Substitutions in a minibinder against the copper chaperone PCu(A)C

The target is the copper chaperone PCu(A)C from Streptosporangiales, possibly a single domain of it.

Target sequence: MIEGFLVLADSATTDRASGKVHMLGAGWALTGPAVPPSAITGFLRIPWNEARDEVRFRLRLLDDAHQAVTLLHDEAGTRAVRYEGTVALRNAQPADEVMRQVPMNLSFAISIPPLPLASGRTYEWMLEVEDVEVASVRFAVRPEGEQPA

Starting minibinder: MSEIKIKPKLSEDGEELTVTATSPDSQLLFRSMSELTQEANRIAEKIWGPNNYVLIELRFGEGEEAPDRGQLMLYYRRR

Modelled complex:
């Protein structure tokens, strides 16, 4: 079973050579009331017997009614936030016996521009892998009139 | 050393921006997503100003007509 977790950060990058993620200001859960730029990082553990030639992922942003957040526009249509991709897994086999003893790690970071989210509410980023939820992280947007701590 | 090529395209009505990054090295592109979205965010911000845009879609690995498969597509709307 593929397992994962998500971390919200102020910023994040992935090291090109190692694939390791660097985070600044990781682990926040309160933001706003005007939602600033941020980052979301994802970390997957893929058992070697479930490693395929590729893996599909989707990040969804949900409101407190567990419905997709839509960034409303007039008659051009309403669009839910849709972040998704397919990543090639290079050789599905571990390089040696030591590597076989631990799952494959796959990590990513995405910079998130400011989001026009309603204040005084909670939201959730949910990560799906092959259409199965593997992780989520909730956050709250402060009510209007409160100052960041 | 592989290169990442970035192509922004603004719609005729000025309300939508598509930023496409391509590379023959899909792993390099994947590991660059945060930096590429930062750069694309700066492009959108330059066009519409701070807080006047949203990133609606991010798609990685799905090339429409690319001869290789390293593609990141970012869709922005004016707010």
């Amino acid at each position: 079973m593929i397992e994962g977790f998500l971390v919200l950060a102020d910023s994040a990058t992935t090291d090109r050579a190692s694939g390791k993620v660097h985070m600044l200001g990781a682990g926040w859960a309160l933001t706003g009331p005007a939602v600033p730029p941020s980052a979301i990082t994802g970390f997957l553990r893929i058992p070697w017997n479930e490693a395929r030639d590729e893996v599909r992922f989707r990040l969804r942003l949900l409101d407190d009614a567990h419905q997709a957040v839509t960034l409303l526009h007039d008659e051009a249509g309403t669009r839910a936030v849709r972040y998704e991709g397919t990543v090639a897994l290079r050789n599905a086999q571990p390089a040696d016996e030591v590597m076989r003893q631990v799952p494959m790690n796959l990590s990513f970071a995405i910079s998130i521009p400011p989001l026009p989210l309603a204040s005084g509410r909670t939201y959730e980023w949910m990560l799906e892998v092959e259409d199965v939820e593997v992780a989520s992280v909730r956050f709250a947007v402060r009510p209007e009139g409160e100052q960041p701590a | 050393m592989s290169e990442i090529k970035i192509k922004p395209k603004l719609s005729e009505d000025g309300e939508e921006l598509t930023v496409t990054a391509t590379s023959p090295d899909s792993q390099l592109l994947f590991r660059s997503m945060s930096e590429l979205t930062q750069e694309a965010n700066r492009i959108a911000e330059k066009i519409w100003g701070p807080n006047n845009y949203v990133l609606i879609e991010l798609r990685f690995g799905e090339g429409e007509e690319a001869p290789d498969r390293g593609q990141l597509m970012l869709y922005y709307r004016r707010r």

All structures and effects here come from computation, and none from experiment.

The starting design is the first template, meaning the best design so far. The first mutant is p.Tyr53Lys + p.Leu55Phe + p.Leu58Tyr, in the binder's third strand. Tyr53 touches target Pro113, Leu55 touches Tyr83 and Pro113, and Leu58 touches Tyr83 and Ile110 while pairing its backbone with Arg82 and Glu84. Predicted affinity is greatly diminished versus the template. Lys53 loses the proline, and Tyr58 loses Ile110 and the backbone bonds. The larger rings may prevent close pairing of the binder and target strands.

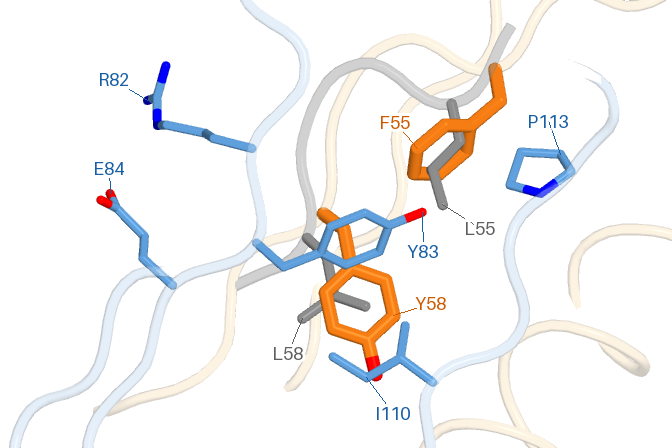
Binder p.Leu58Tyr and p.Leu55Phe near target Tyr83, Ile110 and Pro113, with old side chains gray, new ones orange and target residues blue. Here and below, any dashes link polar atoms that lie close in one sampled model; only those that persist from model to model count as bonds in the text.

In p.Leu28Gln + p.Met33Tyr + p.Leu55Phe, the strand substitution recurs with two in the first helix, where Leu28 rests against target Arg16 and Met33 against Phe108 and Ile110. For this mutant, predicted binding is much lower. Gln28 only grazes Arg16, and Tyr33 trades Phe108 for target Phe57. Phe55 again lacks leucine's backbone bond to Tyr83, making it a suspect, though it is never tested alone.

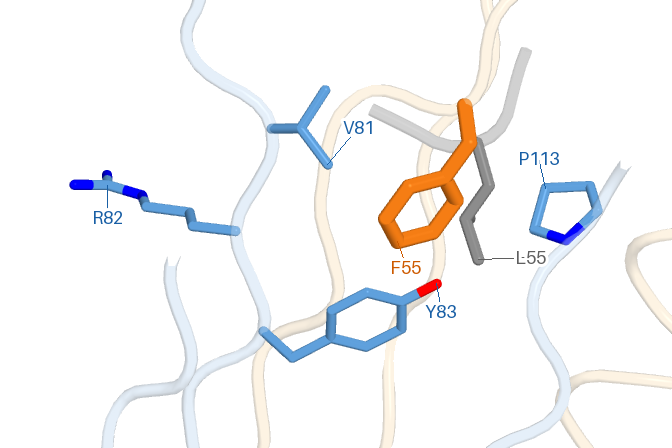
Binder p.Leu55Phe beside target Tyr83 and Pro113.

Next is p.Ser32Trp + p.Asn51Met. Helix residue Ser32 hydrogen-bonds to target Arg16, and loop residue Asn51 skims Pro114. Following these substitutions, the modelled complex is about equally stable, and the template stays. Trp32 lies against Arg16 and Met51 against Pro114, so added packing may simply offset the lost bond.

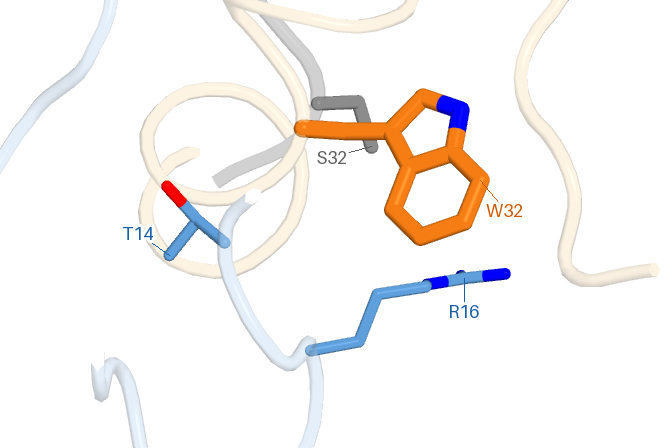
Binder p.Ser32Trp near target Thr14 and Arg16.

The mutant p.Arg31Met + p.Ser34Ala alters the helix. Arg31 touches target Thr14, Arg16 and Gly19 and bonds to the backbone of Arg16 and Ala17, while Ser34 sits against Ala109 and bonds to it, Ala12 and Ser111. Predicted affinity improves, and this becomes the template. Met31 keeps only Thr14, and Ala34 keeps its backbone bonds to Ala109 and Ser111. Binder Thr37 gains packing with Ile110 and Ser111, and Asn41 a bond to Ser111. The helix may seat better, or benefit from losing a positive charge near target Arg16.

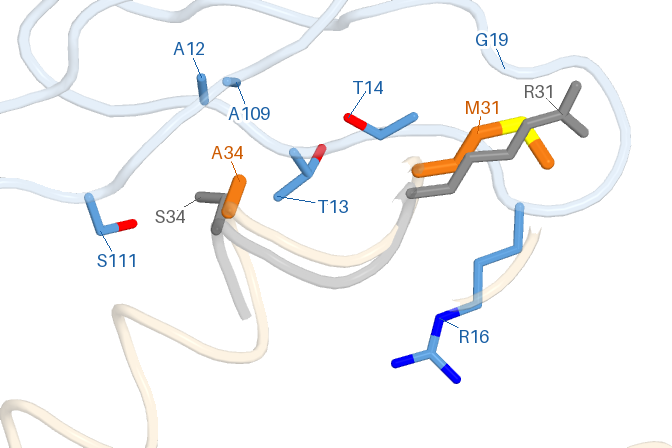
Binder p.Ser34Ala and p.Arg31Met among target Thr14, Arg16, Ala109 and Ser111.

Then comes p.Ala34Ser + p.Thr37Ser + p.Ile56Leu. Ala34 meets target Ala109 and Ser111, Thr37 meets Ile110 and Ser111, and strand residue Ile56 touches Leu72 and Arg79 while pairing with Arg82. For this combination, computed binding is steady, so nothing carries forward. Ser34 regains the Ala12 bond, Ser37 loses Ile110, and Leu56 keeps isoleucine's contacts. Restoring serine at little apparent cost hints that position 31 mattered more in the previous gain.

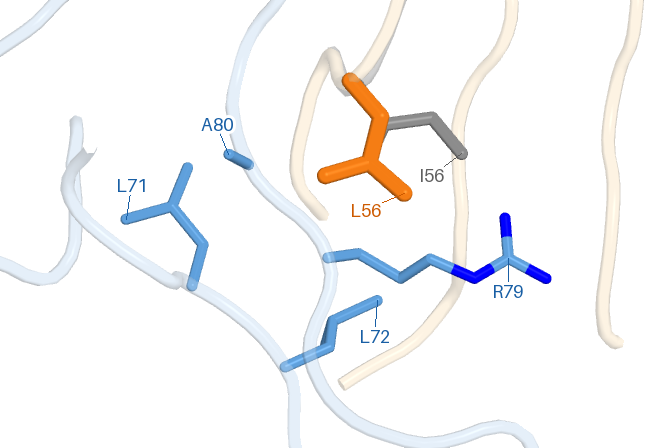
Binder p.Ile56Leu near target Leu72 and Arg79.

The pair p.Glu57Ser + p.Leu58Phe changes strand neighbors. Glu57 forms a salt bridge with target Arg79 and touches Arg82, and Leu58 nestles against Tyr83 and Ile110. Following this pair, the complex is predicted to be less stable. Ser57 loses the bridge, and although Phe58 keeps leucine's partners, binder Leu55 loses its backbone bond to Tyr83. Either the missing charge or crowding by the ring could be responsible.

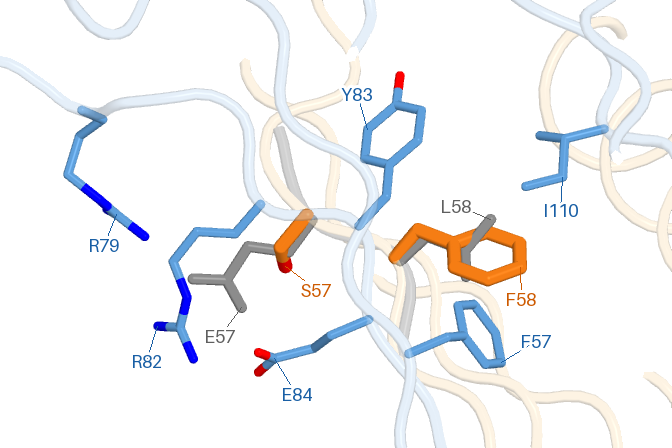
Binder p.Leu58Phe and p.Glu57Ser near target Arg79, Arg82, Tyr83 and Ile110.

In p.Gln27Arg + p.Glu35Lys + p.Arg77Gly, helix residue Gln27 starts out brushing target Ala88, and Glu35 contacts Thr13 and Thr14. Arg77, in the fourth strand, touches target Leu72 and bridges to Asp74, but sits near the like-charged Arg79. Predicted affinity is retained, and so is the template. Arg27 and Lys35 find no lasting partner and Gly77 hardly reaches Leu72, suggesting that the old contacts contribute little.

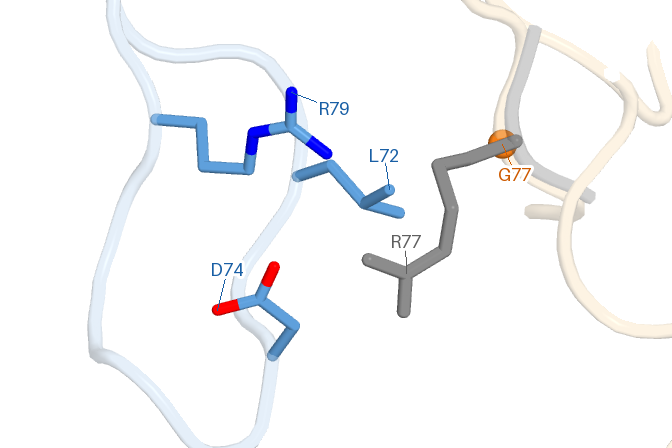
Binder p.Arg77Gly near target Leu72, Asp74 and Arg79.

The mutant p.Tyr53Phe + p.Arg59His returns to the third strand, where Tyr53 lies on target Pro113 and Arg59 just reaches Glu84. For these substitutions, predicted binding is steady, and neither is kept. Phe53 still covers the proline, so the hydroxyl seems dispensable. His59 hydrogen-bonds to Glu84 without evident benefit.

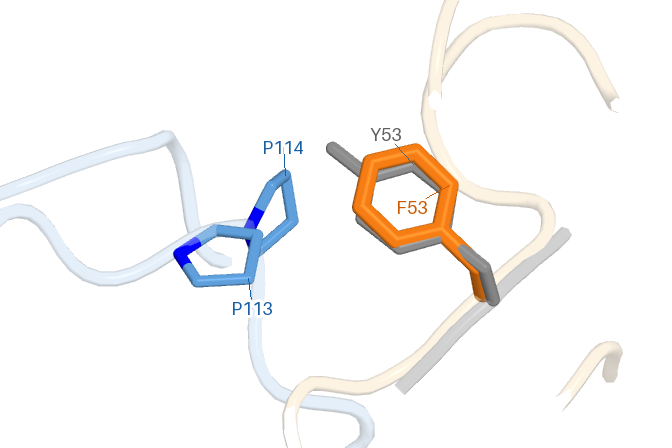
Binder p.Tyr53Phe beside target Pro113 and Pro114.

Next is p.Phe30His + p.Glu57Ala + p.Leu58Arg. Helix residue Phe30 fills a hydrophobic patch of target Phe57, Val87, Leu106 and Phe108, while binder Glu57 bridges to Arg79 and Leu58 touches Tyr83 and Ile110. Following these changes, the predicted complex is far less stable. The binder cannot be placed reliably, so its new contacts are unknown. Putting polar or charged groups into two greasy sites is a plausible cause.

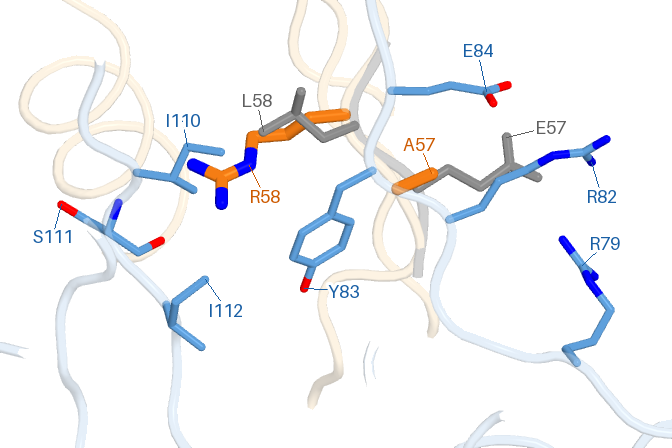
Binder p.Leu58Arg and p.Glu57Ala, overlaid on the template's pose, near target Arg79, Tyr83 and Ile110.

With p.Leu55Met + p.Glu57Met, the residues replaced are a leucine against target Tyr83 and Pro113 and the glutamate that bridges to Arg79. Computed affinity is retained, and the template is unchanged. Flexible Met55 preserves leucine's packing and backbone bond. Met57 loses the bridge, while binder Arg59 gains one with Glu84. The Glu57 bridge thus looks replaceable, which shifts suspicion toward Phe58 in the earlier pair.

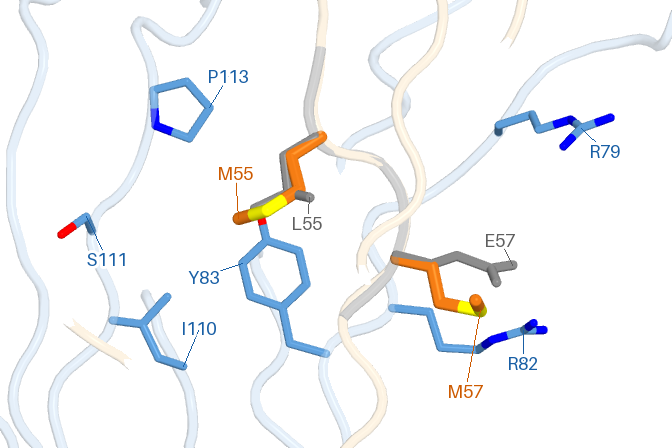
Binder p.Leu55Met and p.Glu57Met near target Arg79, Arg82, Tyr83 and Pro113.

The helix pair p.Phe30Ser + p.Met33Gln replaces the ring in the target's hydrophobic patch and the methionine against target Phe108. For this pair, modelled binding is much lower. Ser30 makes no consistent contact, and Gln33 only skims Phe108, Ala109 and Ile110. These polar side chains probably leave the patch poorly covered.

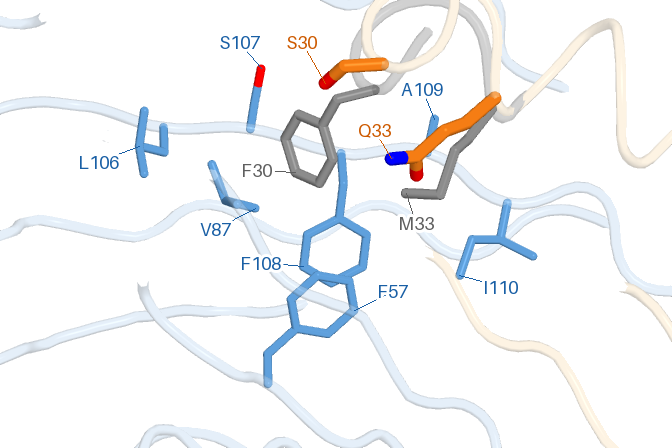
Binder p.Phe30Ser and p.Met33Gln facing target Phe57, Val87, Leu106 and Phe108.

In p.Met31Asn + p.Gln38Arg + p.Ile56Leu, Met31 begins against target Thr14, helix residue Gln38 grazes Ser111, and Ile56 touches Leu72 and Arg79. Following these substitutions, the predicted complex is more stable, and it becomes the template. Asn31 keeps Thr14, adds Arg16 and bonds to its backbone, while Arg38 reaches the backbone of Ala12. Leu56 loses Leu72 and appeared earlier in a neutral mutant, so the new helix bonds are the likelier explanation. Unlike the original arginine, Asn31 makes its bond without bringing positive charge to Arg16.

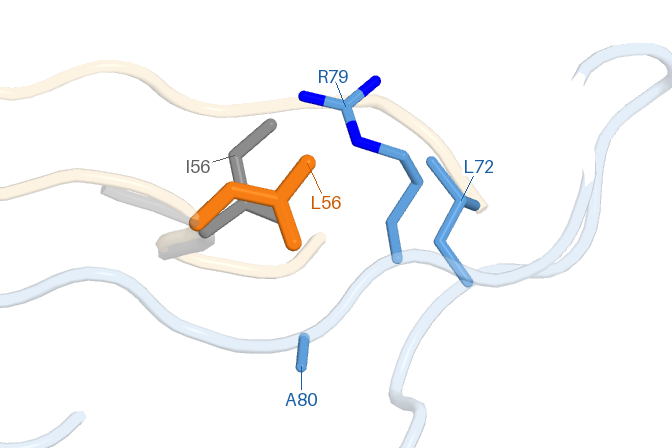
Binder p.Ile56Leu near target Leu72, Arg79 and Ala80.

Then comes p.Gln27Ile + p.Phe60Leu. Gln27 now has no stable partner, and strand residue Phe60 pairs its backbone with target Glu84 and Thr86. Predicted affinity is retained, and neither substitution is adopted. Ile27 meets target Ala88 and Arg90, and Leu60 touches Phe57 with the pairing intact. Position 60 seems to work mainly through its backbone.

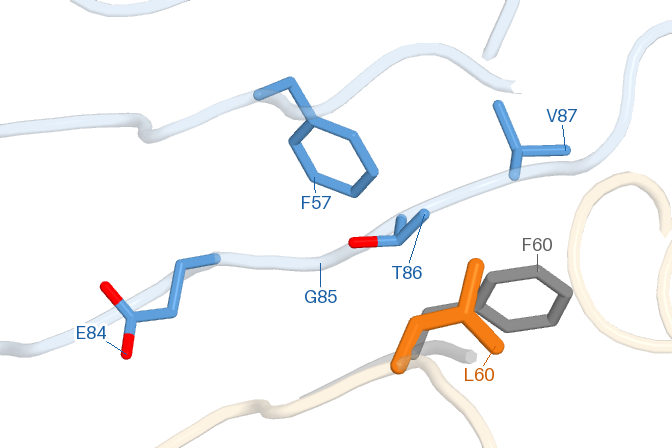
Binder p.Phe60Leu near target Phe57, Glu84 and Thr86.

The mutant p.Glu35Leu + p.Tyr75Val + p.Arg77Asn replaces Glu35, now bridged to target Arg16, and two fourth-strand residues: Tyr75, which brushes target Arg79, and Arg77, which meets Leu72 and Asp74. For this trio, computed binding is steady, leaving the template in place. Leu35 grazes Arg16, Val75 loses contact and Asn77 keeps only Leu72. Both salt bridges vanish, as does that of binder Glu57, perhaps cheaply because water competes for such charges.

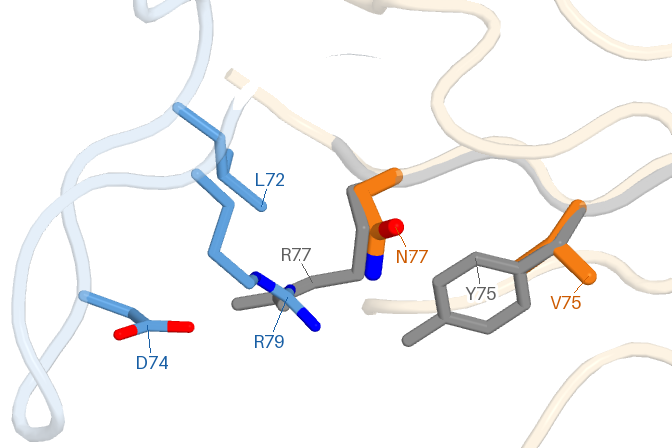
Binder p.Arg77Asn and p.Tyr75Val near target Leu72, Asp74 and Arg79.

In p.Gln27Ile + p.Tyr53Phe + p.Phe60Leu, familiar substitutions combine at the unpartnered Gln27, at Tyr53 on target Pro113, and at Phe60 alongside Glu84 and Thr86. Following them, the modelled complex is about equally stable, and the template stands. Ile27 lightly touches Ala88 and Arg90, Phe53 holds Pro113, and Leu60 again adds target Phe57. These tolerated changes apparently do not add up to a gain.

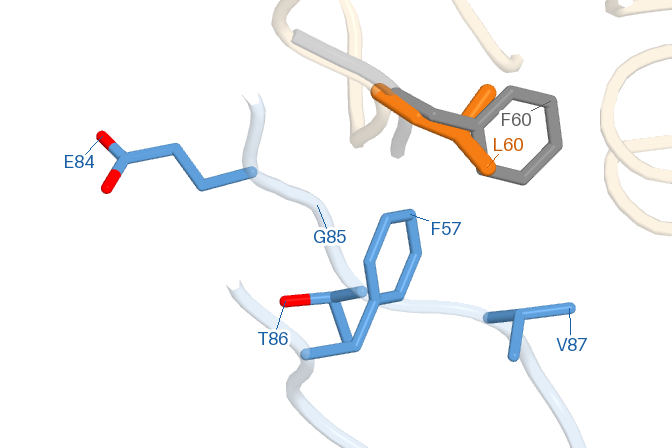
Binder p.Phe60Leu alongside target Glu84 to Val87 and Phe57.

The pair p.Phe30Tyr + p.Leu58Asp adds a hydroxyl to the ring in the target's hydrophobic patch and a charge in place of the leucine against Tyr83 and Ile110. Predicted affinity is greatly diminished. The binder shifts: Tyr30 leaves the patch, Asp58 bonds to target Thr86 instead of Arg82 and Glu84, and helix contacts with Arg16 and Phe108 are lost. The cost of burying polar groups probably drives the move, though the two effects cannot be separated.

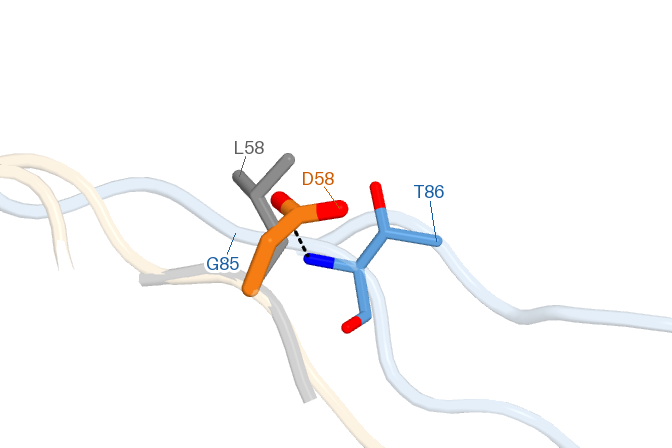
Binder p.Leu58Asp near target Gly85 and Thr86, with the old binder overlaid on the new pose.

Next is p.Gln27Ile + p.Arg77Phe + p.Arg79Leu. Gln27 is unpartnered, Arg77 meets target Leu72 and Asp74, and the binder's own loop residue Arg79 touches target Pro116. For this mutant, predicted binding is steady, and it is set aside. Ile27 skims target Val87 and Ala88, Phe77 lies against Leu72 and Arg79, and Leu79 keeps Pro116. This edge seems to accept charged and hydrophobic residues alike.

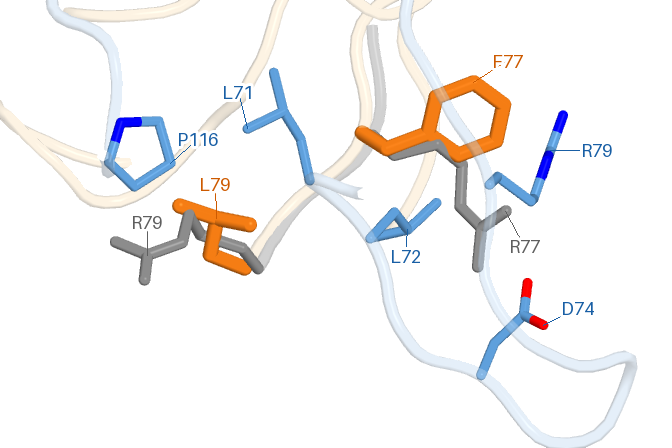
Binder p.Arg77Phe and p.Arg79Leu near target Leu72, Asp74, Arg79 and Pro116.

In p.Leu28His + p.Met33Glu + p.Tyr53Glu, the old residues rest against target Arg16, Phe108 and Pro113, respectively. Following these substitutions, the complex is predicted to be less stable. His28 keeps Arg16, but both glutamates make only glancing contact, and binder Asn31 loses Thr14. Carboxylates are likely a poor match for these nonpolar surfaces.

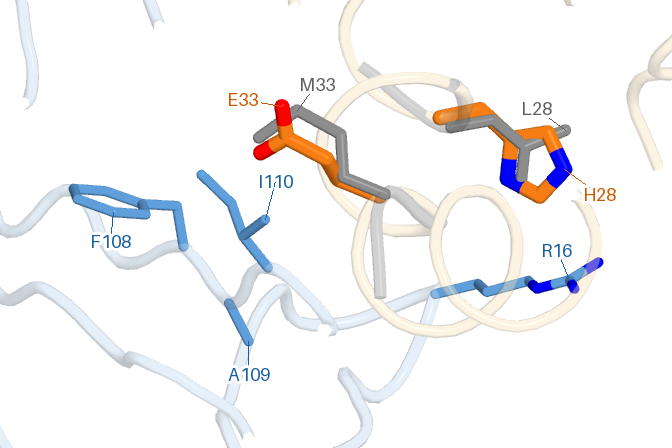
Binder p.Met33Glu and p.Leu28His near target Arg16, Phe108 and Ile110.

The best design overall comes from the p.Met31Asn + p.Gln38Arg + p.Ile56Leu mutant and differs from the start by p.Arg31Asn + p.Ser34Ala + p.Gln38Arg + p.Ile56Leu. It is predicted to bind better than the start, with a confidently modelled interface.

Final minibinder: MSEIKIKPKLSEDGEELTVTATSPDSQLLFNSMAELTREANRIAEKIWGPNNYVLLELRFGEGEEAPDRGQLMLYYRRR

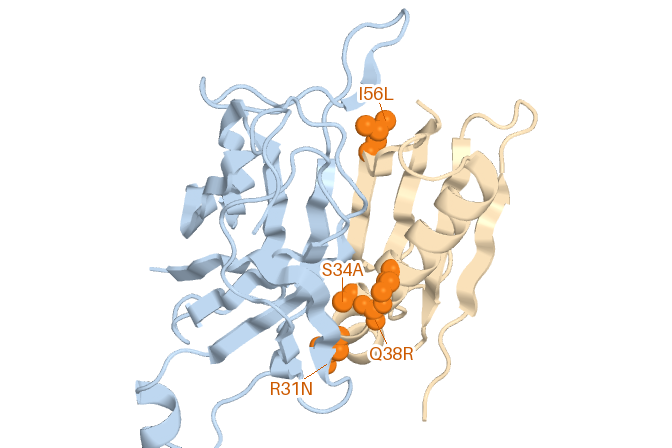
The final complex, with the target pale blue, the binder pale orange and side chains that differ from the start as orange spheres.

The predictions favor a binder whose strand, from position 55 to 60, pairs with target Arg82 to Thr86 while its helix covers the neighboring hydrophobic surface. They favor phenylalanine at binder position 30 against target Phe57, Val87, Leu106 and Phe108, methionine at 33 against Phe108, and leucine at 58 against Tyr83 and Ile110. Position 55 suits leucine or methionine, and 53 an aromatic ring on Pro113. Along the helix, they favor a small residue at 34 against target Ala109, with Asn31 and Arg38 together bonding to the backbone at Arg16 and Ala12. Binder positions 27, 35 and 77 tolerate wide variation, and their contacts seem to add little.

The predictions disfavor polar or charged replacements at binder positions 30, 33 and 58, charges at 53, and aromatic rings at 33, 55 or 58. Each was seen only alongside other substitutions, so these warnings rest on recurring patterns.